# A helical minibinder against a phosphatidic acid phosphatase type 2/haloperoxidase domain-containing protein

The starting design was a 66-residue minibinder that laid its second helix across a largely hydrophobic, helical face of the target, a phosphatidic acid phosphatase type 2/haloperoxidase domain-containing protein.

Target sequence: MKKILLVVLLFFLIQKTHAQQTDSISNHKKLTYKSFILPTALIGSGVILFNSQLNKNIQQDSQSFFGSNFNTRIDDATLFVPALQIYAGKFLGFQPKNDFKHQTIDLATANTISYIVVTAIKHAVKAHRPDGSDRLSFPSGHTALAFTNAALLYQEYKDANFWYASSGFVFATATGILRVANNKHYTSDVLTGAGIGLASGILVSHFNPFQKLRFGKKNKTSAFVYPQIGNQMGIGAIIKPNF

Starting binder sequence: ASLSVTKETIKIVQKIIPKIEERLKELYERGDEDDKDEIEHLEDMLDAMENINIILQTMAIWLANN

The two are predicted to dock like this:
Amino acid sequence: MKKILLVVLLFFLIQKTHAQQTDSISNHKKLTYKSFILPTALIGSGVILFNSQLNKNIQQDSQSFFGSNFNTRIDDATLFVPALQIYAGKFLGFQPKNDFKHQTIDLATANTISYIVVTAIKHAVKAHRPDGSDRLSFPSGHTALAFTNAALLYQEYKDANFWYASSGFVFATATGILRVANNKHYTSDVLTGAGIGLASGILVSHFNPFQKLRFGKKNKTSAFVYPQIGNQMGIGAIIKPNF
Amino acid sequence: ASLSVTKETIKIVQKIIPKIEERLKELYERGDEDDKDEIEHLEDMLDAMENINIILQTMAIWLANN
Repeated sequence: MKKILLVVLLFFLIQKTHAQQTDSISNHKKLTYKSFILPTALIGSGVILFNSQLNKNIQQDSQSFFGSNFNTRIDDATLFVPALQIYAGKFLGFQPKNDFKHQTIDLATANTISYIVVTAIKHAVKAHRPDGSDRLSFPSGHTALAFTNAALLYQEYKDANFWYASSGFVFATATGILRVANNKHYTSDVLTGAGIGLASGILVSHFNPFQKLRFGKKNKTSAFVYPQIGNQMGIGAIIKPNF
Repeated sequence: ASLSVTKETIKIVQKIIPKIEERLKELYERGDEDDKDEIEHLEDMLDAMENINIILQTMAIWLANN
């Protein structure tokens, strides 16, 4: 009972925080309740399935289909491919919404939010994994991370190319499916993780309290010399700004 | 297991960054205006690789604790 209430409370806090912050955001990036319909549906369905017989039956069917000894590490790669796609899109000819520094700030912020929420719920609920390996099953961390990244990719490129922007959800869905196939998570864990990750990415893409923090704006990253005409050689190790 | 792919990717990124920096240093020291397009491309690549390194480090920490 208390553990379900904690998940519900965290869900409400996410929604309430978003609704209250809408007025503080400029009219450029209007965030509506419709943006959170899918995250809400994912979290709600995951909570409904939590500890259900259906959840166990789906896991048993997965073990029969993939085999009880199925194990892959492909889910480690698919979880961060959408994050790499955010940076790669410019070099593929797609126009990103933000520069690399702002992309990084958004990724770091959204993944930190997902990490805090997932970790808090894992330690509050202490659900057993399907393979019995520990009690940190609910919700899935791999899936939350993958959907956080896919949501940010989508928001970064949706106006440039719908297919590239949406392609990250293929990798994020594969991550979730492979967590179930590897017997590491139930379907409830994956659905809830996906919802948390998606919500975090949508929230951060529309506003980020750390966007104004210009870490390394004048950072000394590498030496280079401006070609300047003069008698005195400027032997400057000039650190190129991250712009 | 969950960290092995991320750690190997970080190692690759950390080996590439100094190679880009070394090439940029050579081009800056030449001061040839014909190199302007290569310099801009390499500066973009370096910027991207540095940001990828930050994100991979963040993900490694996240995966290690989940």

Helix 2 ran from target K90 and F91, past Y87 and T104, to Y115 and L145. Binder D44 formed a salt bridge with target K90, and binder N51 hydrogen-bonded to target T104. The beginning of helix 1 rested against target D76, A77 and F80.

All structures and binding effects described here were computed, not measured. Each trial mutated the best design so far, called the parent.

## Helix 2 and the target's helical face

Trial 1 made W62I, replacing a tryptophan that lay against target N111, Y115, G141 and L145. This form was predicted to grip the target far less tightly, and the parent was kept. The variant could not be placed reliably, but the starting arrangement may have depended on the broad indole ring.

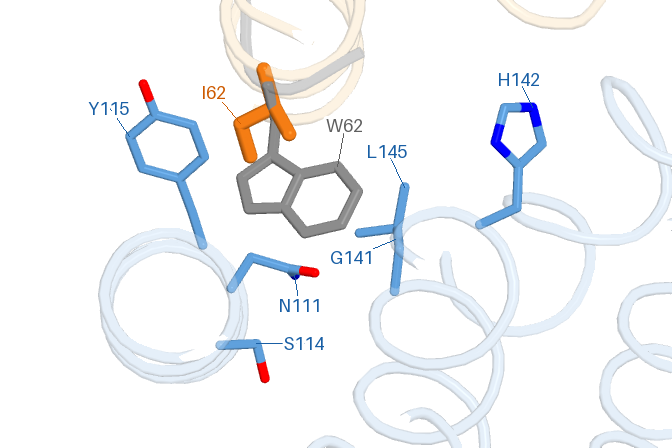
W62I overlaid on the parent's pose, with the old side chain gray, the new one orange and target residues, including N111, Y115 and L145, blue. Dashes in these pictures mark polar contacts in a single prediction; the text goes by what most predictions agree on, which may be fewer bonds.

Trial 2 made A48R+E50D, where A48 had touched target F91 and F100, and E50 target T221. Given these mutations, the binder was expected to bind far worse, and both were dropped. No dependable pose emerged. A long, charged arginine probably fitted poorly beside the aromatic rings, although its effect was not isolated.

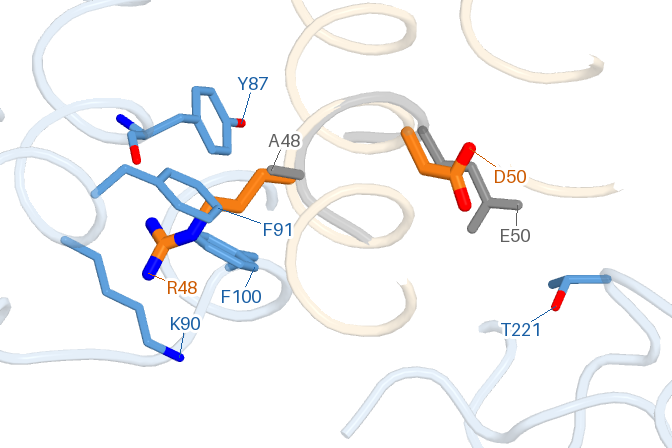
A48R+E50D overlaid on the parent's pose, with target F91, F100 and T221.

Trial 3 examined N51G+I52M. Besides bonding to target T104, N51 had contacted target Y87 and F100, while I52 met target L84 and Y87. The predicted call was reduced binding, so the parent stayed. The new geometry was uncertain. Glycine cannot supply a side-chain hydrogen bond, but either mutation could have been responsible.

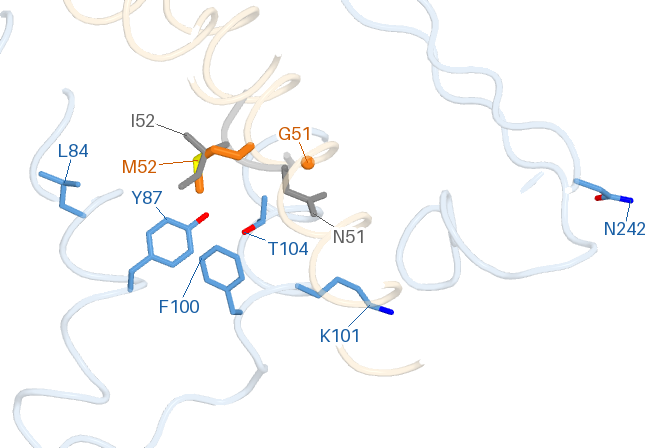
N51G+I52M with target L84, Y87, F100 and T104.

Trial 4 made L63E at a leucine resting on target L79, H142 and L145. The modelled interaction suffered greatly, and the mutation was discarded. Although the new contacts could not be assigned, the cost of burying a carboxylate in a mostly nonpolar patch was a plausible cause.

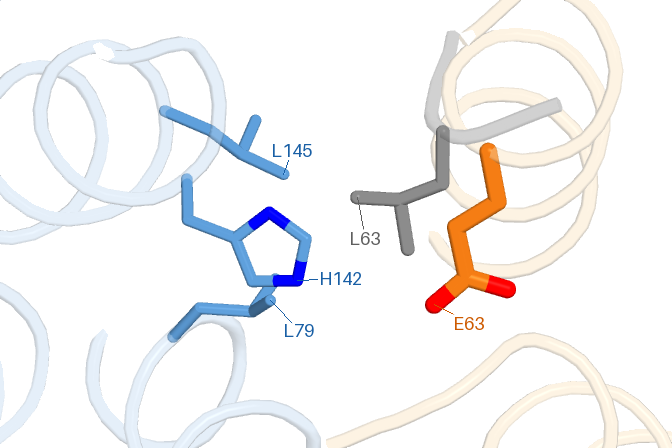
L63E overlaid on the parent's pose, with target L79, H142 and L145.

Trial 5 made A48V at the alanine beside target F91 and F100. The valine form was predicted to hold the target much less tightly, and alanine was retained. No trustworthy pose was obtained, but the result suggested that even a hydrophobic side chain could be too bulky here. Valine's lower helix propensity may also have mattered.

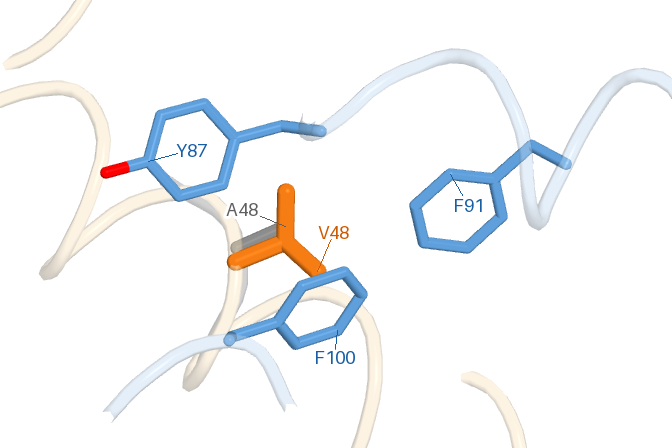
A48V overlaid on the parent's pose, with target Y87, F91 and F100.

Trial 6 made I55F, where isoleucine had contacted target Y87, T104, L107 and A108. With this mutation the binder was expected to bind far better, and it became the parent. The ring met target F80, A83 and L107, probably filling a hydrophobic recess beyond the reach of isoleucine. The binder also shifted, separating its V5, I52 and L63 from target A77, L84 and H142, respectively.

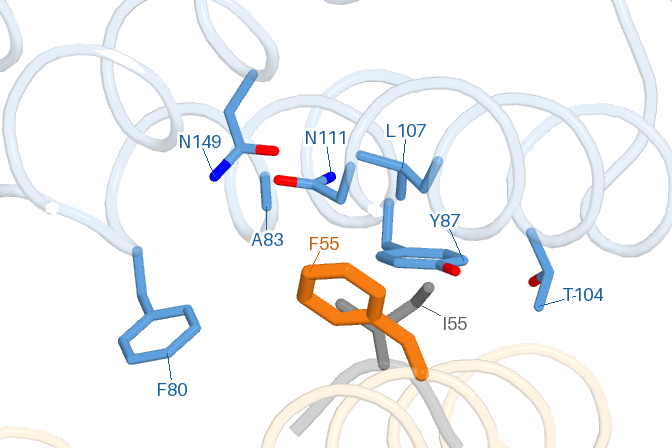
I55F with target F80, A83, Y87 and L107.

## Helix 1 and the flanks of helix 2

Trial 7 examined A1R+I54W. A1 had only grazed target R73 and D76, while I54 lay against target T104 and F224. The prediction was reduced binding, and neither mutation was kept. In a shifted pose, binder W54 touched target T104 and A108, and binder R1 came close to target R179. Charge repulsion or the bulk of tryptophan could have explained the loss.

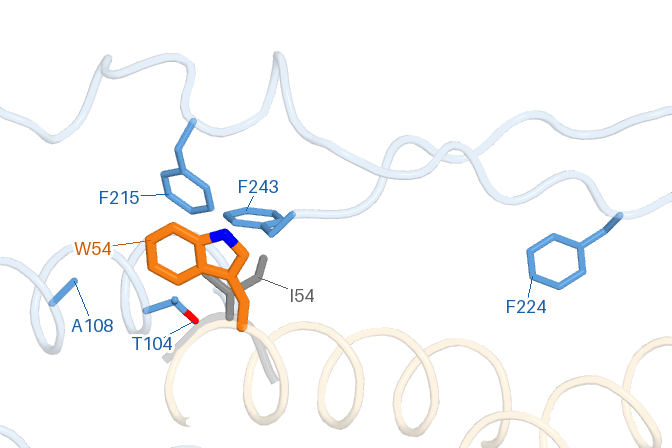
I54W with target T104, A108 and F224.

Trial 8 made E21Y at a helix 1 position with no consistent target contact. The computed interaction was essentially unaffected, and the parent stayed. The pose moved and the tyrosine reached target P241, but this peripheral contact apparently added little.

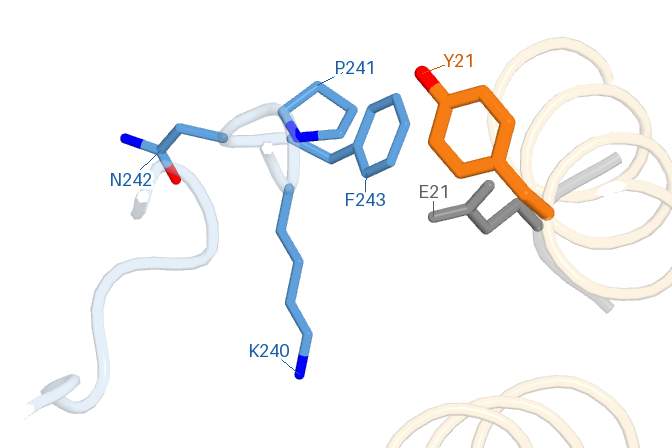
E21Y with target K240, P241, N242 and F243.

Trial 9 made M59V, shortening a helix 2 side chain that touched target F80 and N111. This form was predicted to grip less tightly and was set aside. Valine kept only the contact with F80. Binder Q57 and W62 gained contacts with target Q228 and L145, respectively, but these seemingly did not make up for methionine's flexible reach.

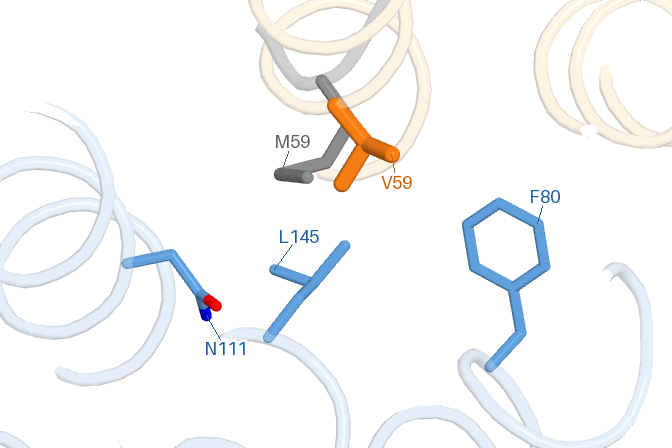
M59V with target F80, N111 and L145.

Trial 10 made A48G+I52V, where A48 had faced target F91 and F100, and I52 target Y87. Given this pair, the binder was expected to bind worse, so the parent was retained. In the altered pose, valine still met Y87, but glycine only brushed Y87 and F100. Lost packing or a less stable helix may have contributed, though the two mutations were not separated.

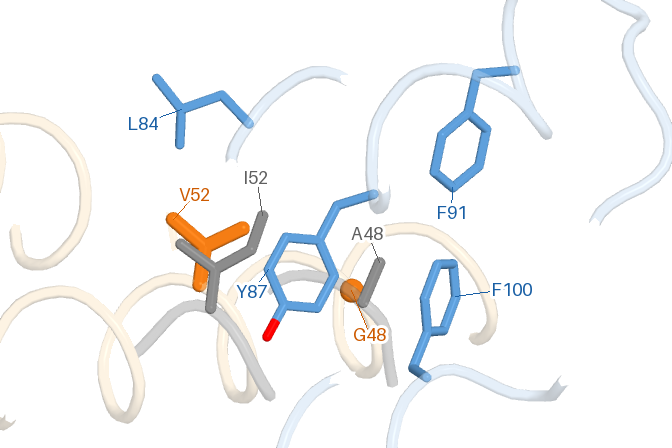
A48G+I52V with target L84, Y87, F91 and F100.

Trial 11 examined T9L, at a helix 1 threonine that had made no stable contact with the target. The predicted call was enhanced binding, and T9L joined I55F in the parent. Leucine settled against target F80 as the pose adjusted. The added hydrophobic cover probably outweighed the loss of a backbone hydrogen bond between binder S2 and target D76.

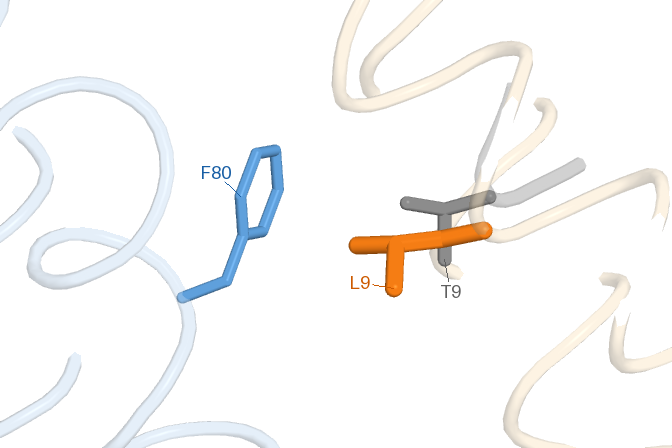
T9L with target F80.

## The central interface and the Y115 end of the target face

Trial 12 made F55Y, adding a hydroxyl to the ring that sat among target F80, A83 and L107. The modelled interaction was about the same, and phenylalanine stayed. Tyrosine preserved that packing and hydrogen-bonded to target N149, while binder I54 lost target F224. The new bond may only have repaid the cost of removing the hydroxyl from water.

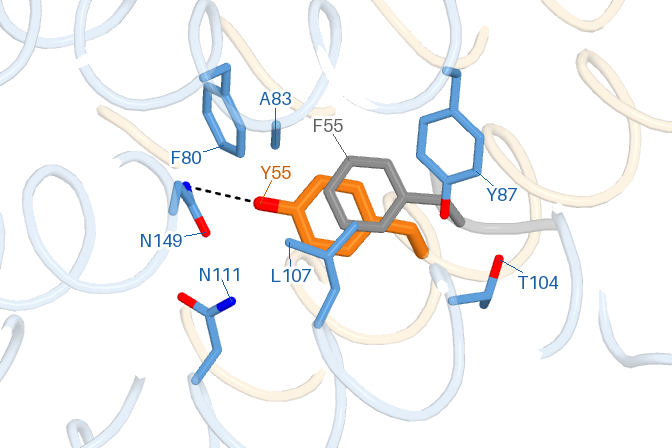
F55Y with target F80, A83, L107 and N149.

Trial 13 made W62V. In this parent, the tryptophan lay against target T112 and Y115 and hydrogen-bonded to T112. The valine form was predicted to grip more tightly and was carried forward. Valine touched only Y115, and binder A1 and I54 lost their respective contacts with target R73 and F224, so the contacts did not explain the gain. The contrast with the chemically similar W62I may have reflected the different parent, in which the pose and the tryptophan's partners had already changed.

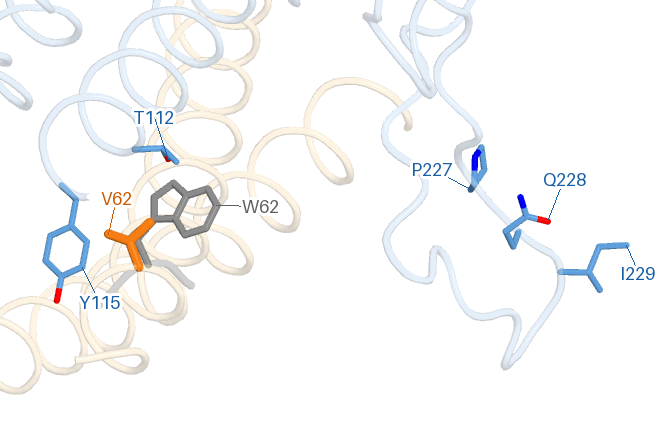
W62V with target T112, Y115 and P227.

Trial 14 made I52N at the isoleucine resting on target Y87. Given asparagine, the binder was expected to bind far worse, and the parent was kept. The new residue found no lasting partner. The binder moved, gaining contacts with target Y226 and I229 while its T58 left target A108. Hydrophobic packing at position 52 probably helped seat helix 2.

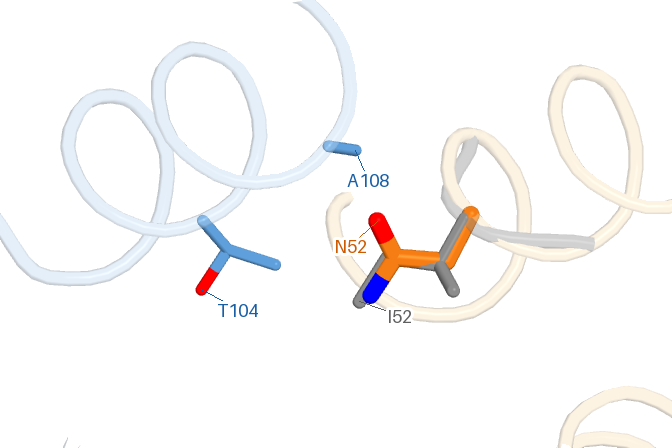
I52N, with the parent binder overlaid on the new pose, and target T104 and A108.

## The chain ends and the middle of helix 2

Trial 15 examined A1S+N66M. A1 had lightly touched target R73 and D76, and N66 had rested on target Y115. The prediction was enhanced binding, and both mutations entered the parent. Binder S1 made a backbone hydrogen bond to target D76, binder M66 covered target Y115, G141 and L145, and binder N65 also met Y115. The polar bond, the wider nonpolar packing or both could have helped.

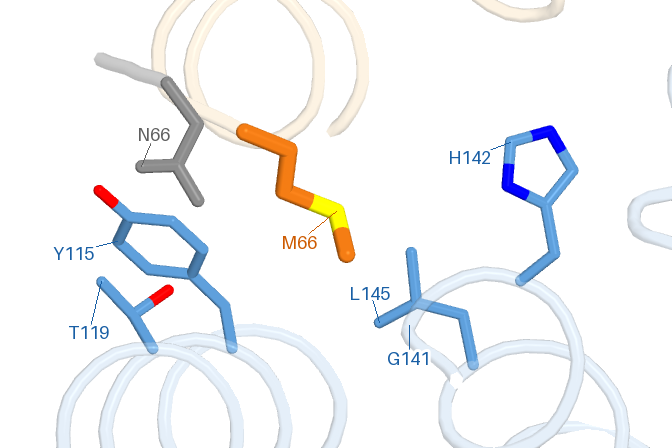
N66M with target Y115, G141 and L145.

Trial 16 made F55I, restoring the starting residue where the ring contacted target F80, A83 and L107. The computed interaction suffered greatly, and phenylalanine was retained. Isoleucine touched target Y87, L107 and A108 but missed F80 and A83, supporting the inference that this site called for the reach of an aromatic ring.

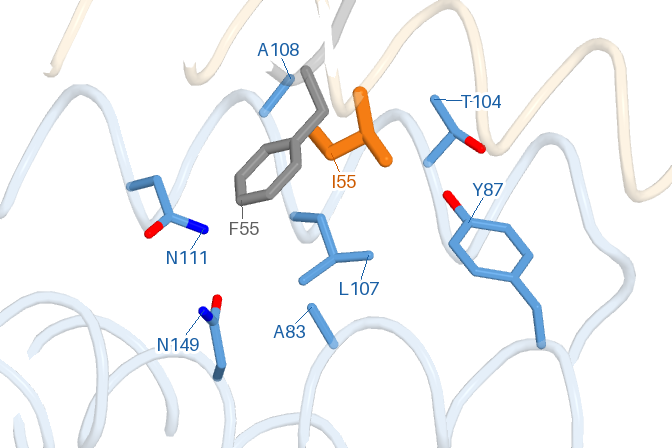
F55I with target A83, Y87, L107 and A108.

Trial 17 made S1D at the serine with a backbone hydrogen bond to target D76. This form was predicted to grip about as tightly, and the parent stayed. Aspartate only skimmed target R73 and D76, while binder I61 gained a contact with target P227. The terminal hydrogen bond therefore appeared dispensable.

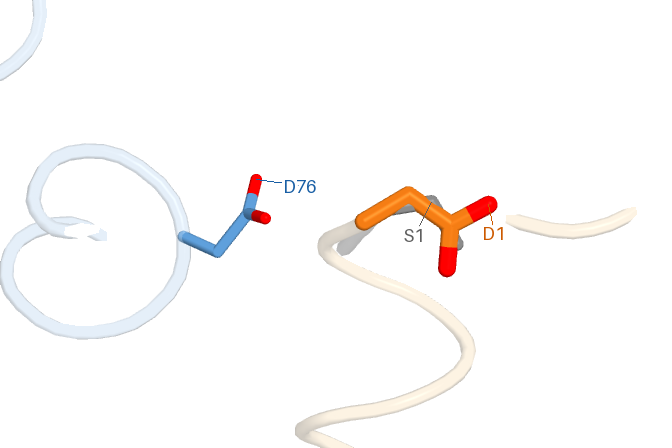
S1D with target D76.

Trial 18 made E50R+A60T, where E50 had lain against target I238 and A60 had scarcely reached target I229. With these mutations the binder was expected to bind much as before, and they were not adopted. Neither new side chain held a consistent contact, which suggested tolerant positions at the rim.

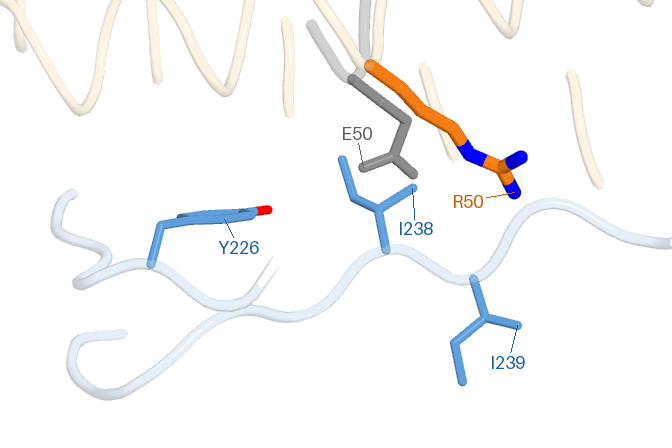
E50R with target Y226, I238 and I239.

## The whole interface

The best design was A1S+T9L+I55F+W62V+N66M. It was predicted to bind far better than the starting design, and its interface was modelled with confidence.

Final binder sequence: SSLSVTKELIKIVQKIIPKIEERLKELYERGDEDDKDEIEHLEDMLDAMENINIFLQTMAIVLANM

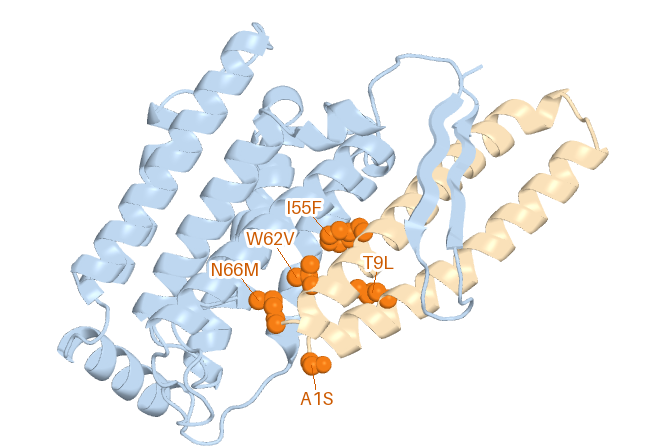
The final complex, with the target pale blue, the binder pale orange and side chains that differ from the start as orange spheres.

The predictions favored a hydrophobic cluster around target F80. Its clearest requirement was an aromatic ring at binder position 55, either phenylalanine or tyrosine, supported by leucine at 9 and the long methionine at 59. Along helix 2, they favored a small alanine at 48 against target F91 and F100, and isoleucine at 52 against target Y87. Near target Y115, valine at binder position 62 was preferred to tryptophan in a parent already carrying I55F and T9L, and methionine at 66 was favored together with serine at 1. The salt bridge from binder D44 to target K90 and the hydrogen bond from binder N51 to target T104 persisted, although neither was tested alone.

The predictions argued against enlarging binder position 48, placing a polar amide at 52, shortening 55 or 59, and putting an acid at 63. Trimming position 62 was risky in the starting pose. Substitutions at 21, 50 and 60, and aspartate at 1, changed little. Overall, predicted binding depended more on well-fitted nonpolar side chains than on extra hydrogen bonds or contacts at the rim.